A proline ring, lying in a loop beside a phenylalanine, marked the site on Staphylococcus thiamine monophosphate synthase against which this nanobody was modelled. The structures and binding effects described here were all computed predictions, with no laboratory measurement behind them.

Target sequence: MIIAVTPYELLTDQHIQRLNMIEPQIDGVLLRTPMTQLSLIEWLHALLQDEFPKSKVIIHTDITLAKRMGIQRLHFKEGDKQAFHLKETHPSYSVSMSVHHVESIIKAREHQLDFGLFGHVFPSASKQGKPPRTNAEVCAALSEQFPLIAIGGIDQHTVTQVNPKFIGMACIRSAFNIPIQVFDEMVQKWKMNKER

Starting nanobody: QWQLVESGGGLVQAGGSLRLSCTASGFISDFAQVGWYRQTAGNEREWVAFILVLDFTRYADSVKGRFTISRDNAKNTVYLQMNSLKPEDTAVYYCAANRHFLFVLGADTMDYWGQGTPVTVSS

Residues are numbered sequentially along each chain, without an antibody numbering scheme. The binder's CDR2 loop lay against the proline, Pro147, and nearby target Ile167, while CDR3 reached target Asp27, Ser92 and Ser94. Each variant was made from, and compared with, the best design so far, called the template.

## Variant 1: R58H and R99H

Binder Arg58, in CDR2, hydrogen-bonded to the backbone of target Gln112 and Leu113 and formed a salt bridge with Asp114; CDR3's Arg99 only grazed target Asp27. Changing both to histidine was predicted to be strongly deleterious. No reliable pose emerged. Histidine, shorter and mostly uncharged, probably could not reproduce the bonds of Arg58.

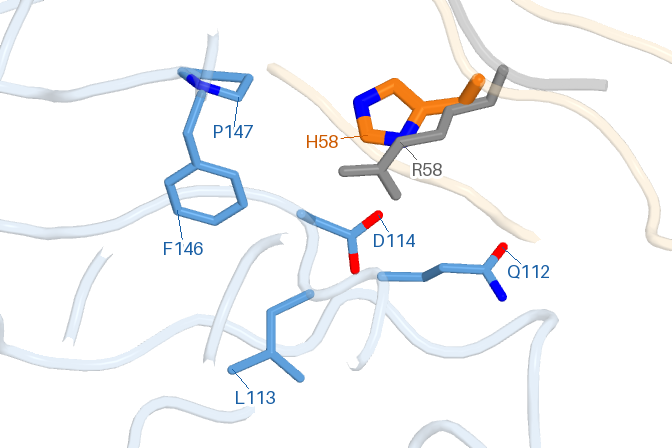
R58H is shown near target Gln112, Leu113 and Asp114, with the old side chain gray, the new one orange and target residues blue. Here and below, any dashes link polar atoms that lie close in one sampled model; a bond that most other predictions lack is treated as absent in the text.

## Variant 2: R58V and F103R

Valine replaced the same Arg58, and arginine replaced CDR3's Phe103, which rested against target Asp114 and Pro147. Predicted affinity decreased sharply, and the binder could not be placed with confidence. Valine's side chain cannot hydrogen-bond, and a charge at 103 may have been costly to bury.

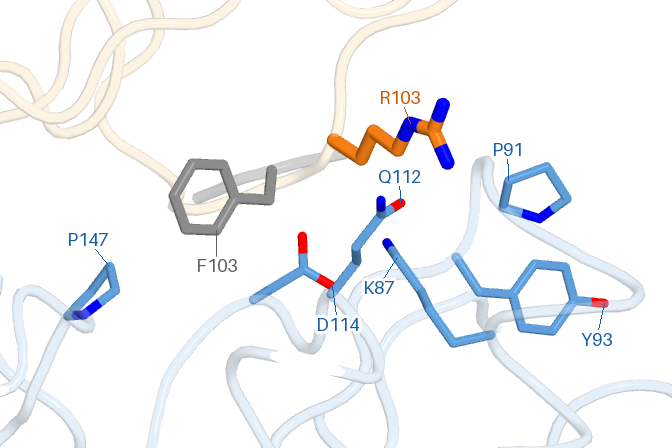
F103R is shown with target Tyr93, Asp114 and Pro147.

## Variant 3: F56R and F103Y

Binder Phe56, which covered target Gln145, Phe146, Pro147 and Ile167, became arginine, while binder Phe103 gained a hydroxyl. The variant scored far below the template and had no dependable pose. Arginine plausibly suited this largely nonpolar patch poorly, though the tyrosine may have contributed.

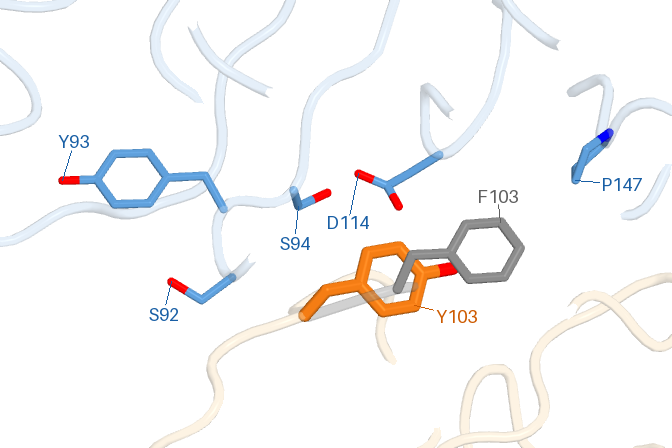
F103Y is drawn among target Ser94, Asp114 and Pro147.

## Variant 4: L54P and F101I

Proline replaced binder Leu54, which leaned on target Lys165 and Ile167, and isoleucine replaced binder Phe101, which brushed target Met1 and Arg73. The modelled interaction became much weaker, its geometry uncertain. Proline restricts the backbone and may have distorted CDR2, but its effect was not isolated.

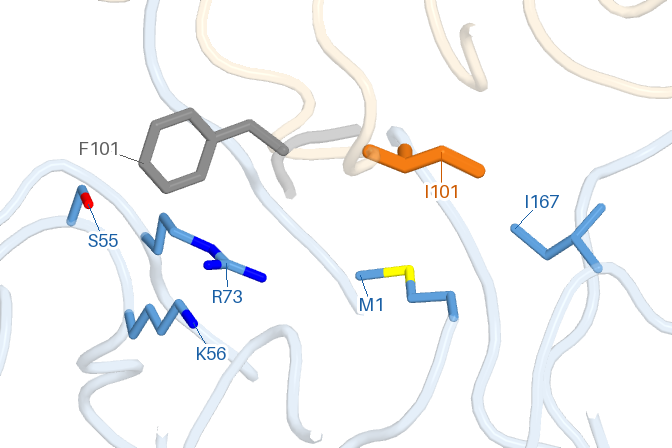
F101I appears with target Met1, Arg73 and Ile167.

## Variant 5: F56I and G106S

Binder Phe56, on the proline patch, became isoleucine, and binder Gly106, in marginal contact with target Ser92, became serine. The pair was predicted to be beneficial, and this variant became the template.

The pose shifted. Ile56 retained only target Pro147, and Ser106 hydrogen-bonded to target Gln72. Binder Val53 and Leu54 gathered onto Pro147, the latter leaving target Lys165 and Ile167, and framework Trp47 met target Pro91. Binder Arg58 lost its salt bridge. The aliphatic cluster and added hydrogen bond may have outweighed these losses, though neither mutation could be credited alone.

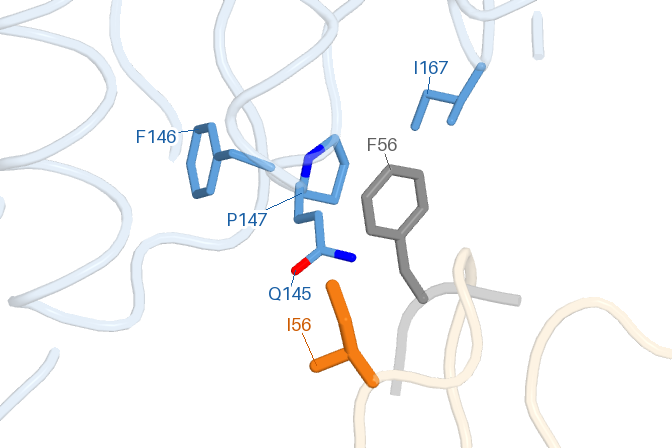
F56I is shown against target Gln145, Phe146, Pro147 and Ile167.

## Variant 6: F103R and D108P

Binder Phe103, now nestled among target Met1, Ser94, Asp114, Phe115 and Ile167, became arginine; binder Asp108, which skimmed target Gln72, became proline. Predicted affinity fell steeply, with no credible pose. Despite the nearby target aspartate, the partly nonpolar surroundings may have disfavored arginine, or proline may have bent CDR3.

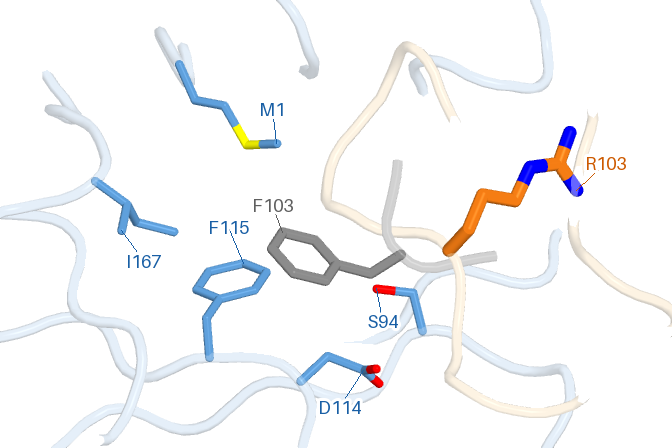
F103R is drawn with target Met1, Asp114, Phe115 and Ile167.

## Variant 7: F101M and L105M

Methionines replaced binder Phe101, which touched target Met1, and binder Leu105, which lay against target Ser92 and shared a backbone hydrogen bond with it. This variant scored below the template.

Both methionines kept those contacts. However, binder Val53 and Leu54 left target Pro147, Leu54 returning to Ile167, and binder Lys64 bonded to target Gln112 as Arg58 lost its bond there. Loosening around the proline may explain the decline.

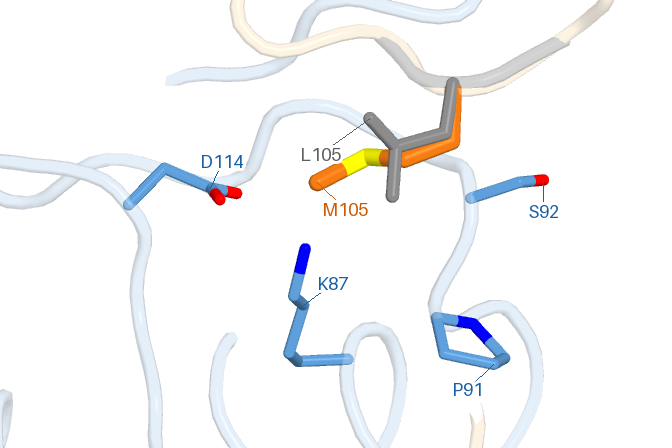
L105M appears beside target Pro91 and Ser92.

## Variant 8: I56V and L102Q

Binder Ile56, on target Pro147, was shortened to valine, and glutamine replaced binder Leu102, which lightly touched target Asp27, Ser55, Arg73 and Ser94. The modelled interaction weakened greatly, leaving no trustworthy pose. The modest contacts of the old residues did not explain so large a loss.

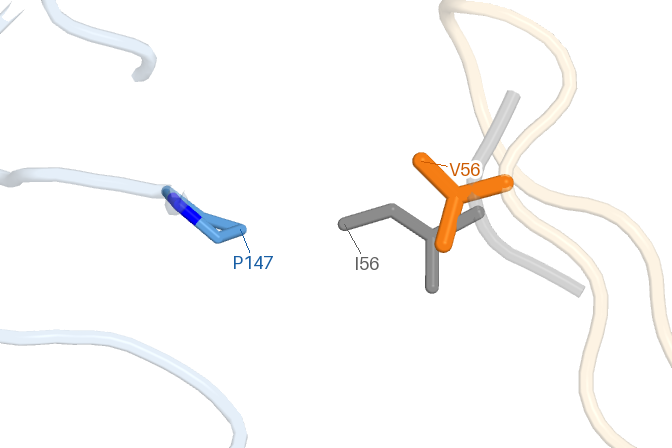
I56V is shown at target Pro147, with the variant laid onto the template's pose.

## Variant 9: R58Y and S106N

Tyrosine replaced binder Arg58, bonded to the backbone of target Gln112, and asparagine replaced binder Ser106, bonded to target Gln72. The prediction was strongly deleterious, and the binder's placement was unresolved. Both newcomers can form hydrogen bonds, but perhaps lacked the necessary geometry.

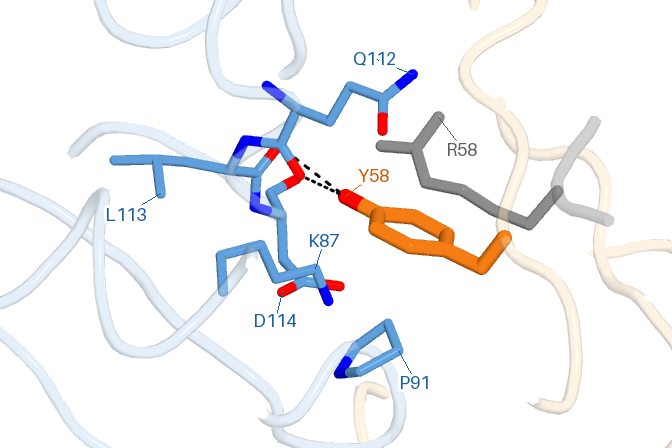
R58Y is drawn near target Lys87, Gln112 and Asp114.

## Variant 10: F103G and T109Y

Glycine at binder position 103 removed the ring lying among target Met1, Ser94, Asp114, Phe115 and Ile167. Binder Thr109, which had no consistent target contact, became tyrosine. Predicted affinity increased, and both mutations entered the template.

Gly103 made only faint contact, but binder Phe101 now reached target Asp114, Phe115 and Ile167, apparently taking over from the missing ring. Tyr109 lay against target Ser55, Gln72 and Arg73 and hydrogen-bonded to the Gln72 backbone. Together, the mutations probably widened the interface while keeping the nonpolar patch covered.

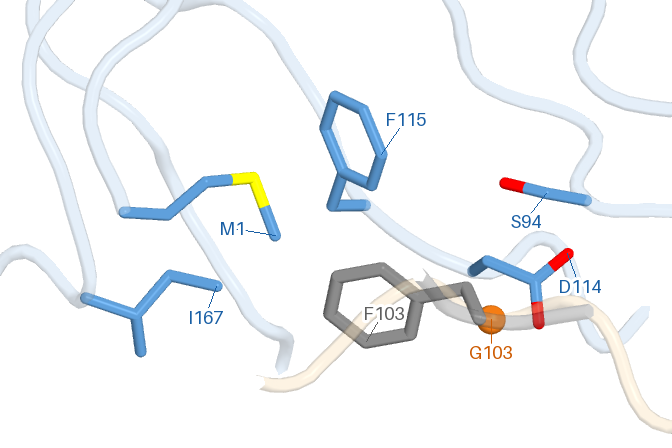
F103G is shown among target Met1, Asp114, Phe115 and Ile167.

## Variant 11: G103D and L105V

Aspartate replaced binder Gly103, close to target Ser94 and Asp114, and valine replaced binder Leu105, the backbone partner of target Ser92. The variant scored far below the template, without a reliable pose. Aspartate may have been repelled by Asp114, and branched valine may have disturbed the backbone pairing.

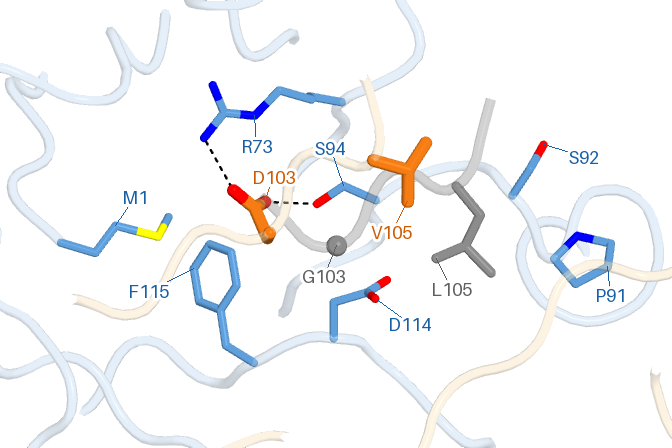
G103D and L105V appear with target Ser92, Ser94 and Asp114.

## Variant 12: R58L and Y109I

Binder Arg58, bonded to target Gln112 but near the like charge of target Lys87, became leucine. Binder Tyr109, on target Ser55, Gln72 and Arg73, became isoleucine. A large decrease in predicted affinity followed, and no pose was convincing. Losing hydrogen bonds to the target backbone probably outweighed any relief of repulsion.

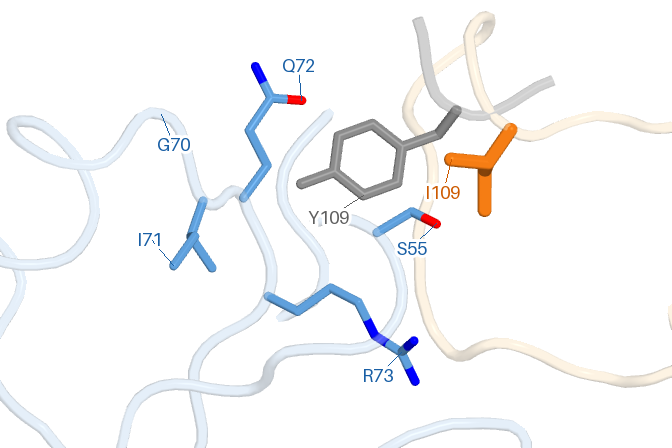
Y109I is drawn beside target Ser55, Gln72 and Arg73.

## Variant 13: F101E and L102G

Glutamate replaced binder Phe101, which covered target Met1, Asp114, Phe115 and Ile167, and glycine replaced binder Leu102, whose backbone bonded to target Ser94. The modelled interaction got weaker. Gly102 kept that bond, which needed no side chain, whereas Glu101 merely grazed target Met1 and Arg73. Lost aromatic packing was the likelier cause.

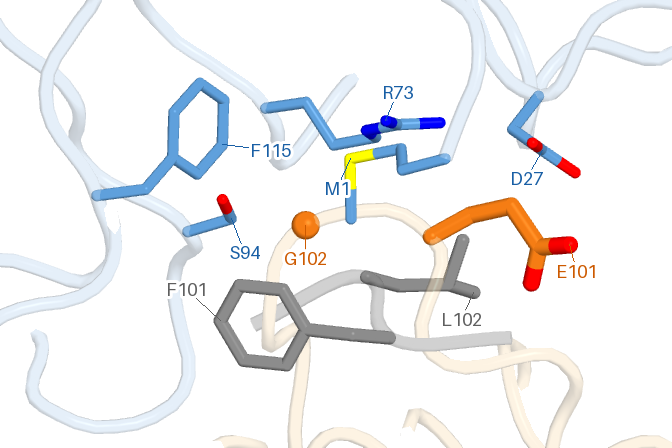
F101E and L102G are shown with target Met1, Arg73, Ser94 and Phe115, the old binder laid onto the new pose.

## Variant 14: H100K and G103K

Lysines replaced binder His100, by now only brushing target Asp27, and binder Gly103, near target Asp114. These mutations were predicted to be highly deleterious, and the complex had no well-supported arrangement. Nearby acidic residues may not have repaid the cost of accommodating long, charged side chains.

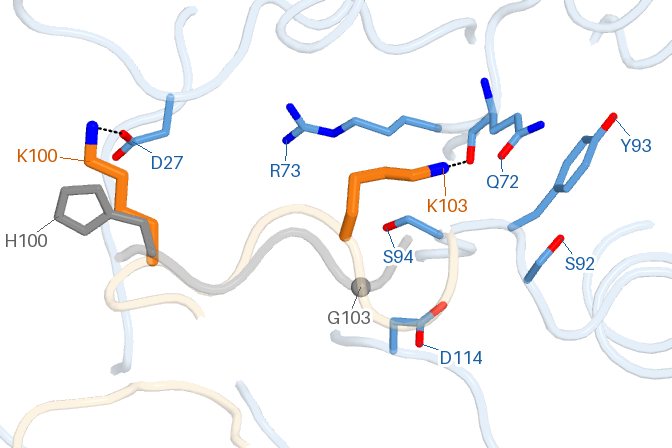
H100K and G103K appear near target Asp27, Ser94 and Asp114.

## Variant 15: H100A and Y109F

Binder His100, at the edge of target Asp27, became alanine, and binder Tyr109, bonded to the backbone of target Gln72, lost its hydroxyl. Predicted affinity dropped greatly.

Ala100 sat against target Asp27, but Phe109 kept only target Ser55. Binder Trp47 and Arg58 lost their packing on target Pro91 and Gln112, and binder Ser106 its bond to target Gln72. The hydroxyl may have anchored the wider pose, although H100A could have shared responsibility.

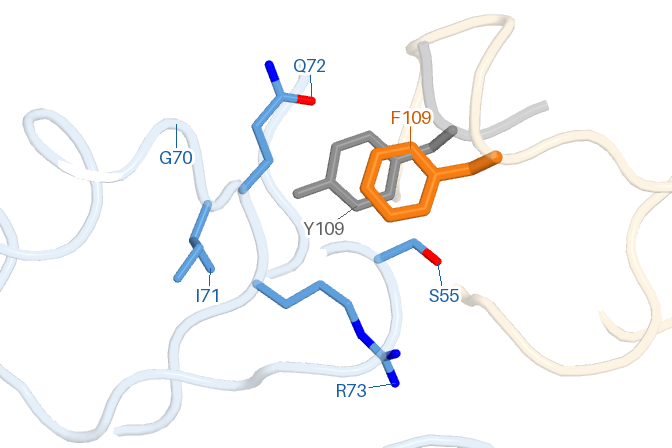
Y109F is shown with target Ser55, Gln72 and Arg73.

## What the target favored

Variant 10, carrying F56I, F103G, G106S and T109Y, was the best design, with a predicted interaction far stronger than the start's and a confidently modelled interface.

Final sequence: QWQLVESGGGLVQAGGSLRLSCTASGFISDFAQVGWYRQTAGNEREWVAFILVLDITRYADSVKGRFTISRDNAKNTVYLQMNSLKPEDTAVYYCAANRHFLGVLSADYMDYWGQGTPVTVSS

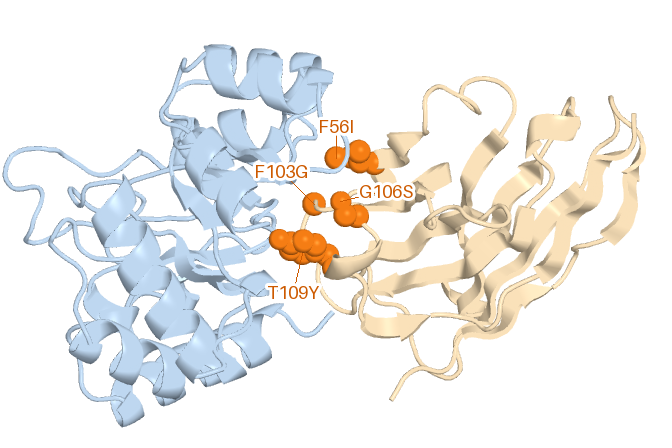
The whole final complex is shown with the target pale blue, the binder pale orange and side chains that differ from the start as orange spheres.

The predictions favored aliphatic side chains at binder positions 53, 54 and 56 around target Pro147, and an aromatic ring at binder 101 over target Met1, Phe115 and Ile167, with glycine at binder 103 apparently leaving it room. They also favored well-placed hydrogen bonds: from binder Arg58 and Tyr109 to the target backbone at Gln112 and Gln72, from binder Ser106 to target Gln72 and Ser92, and from the binder backbone at 102 and 105 to target Ser94 and Ser92.

They disfavored variants that replaced binder Arg58 or Tyr109, put charge at 56, 101 or 103, or introduced proline at 54 or 108. Because the mutations came in pairs, the best-supported advice was what recurred: keep the arginine at 58 and the tyrosine at 109, and leave 103 uncharged.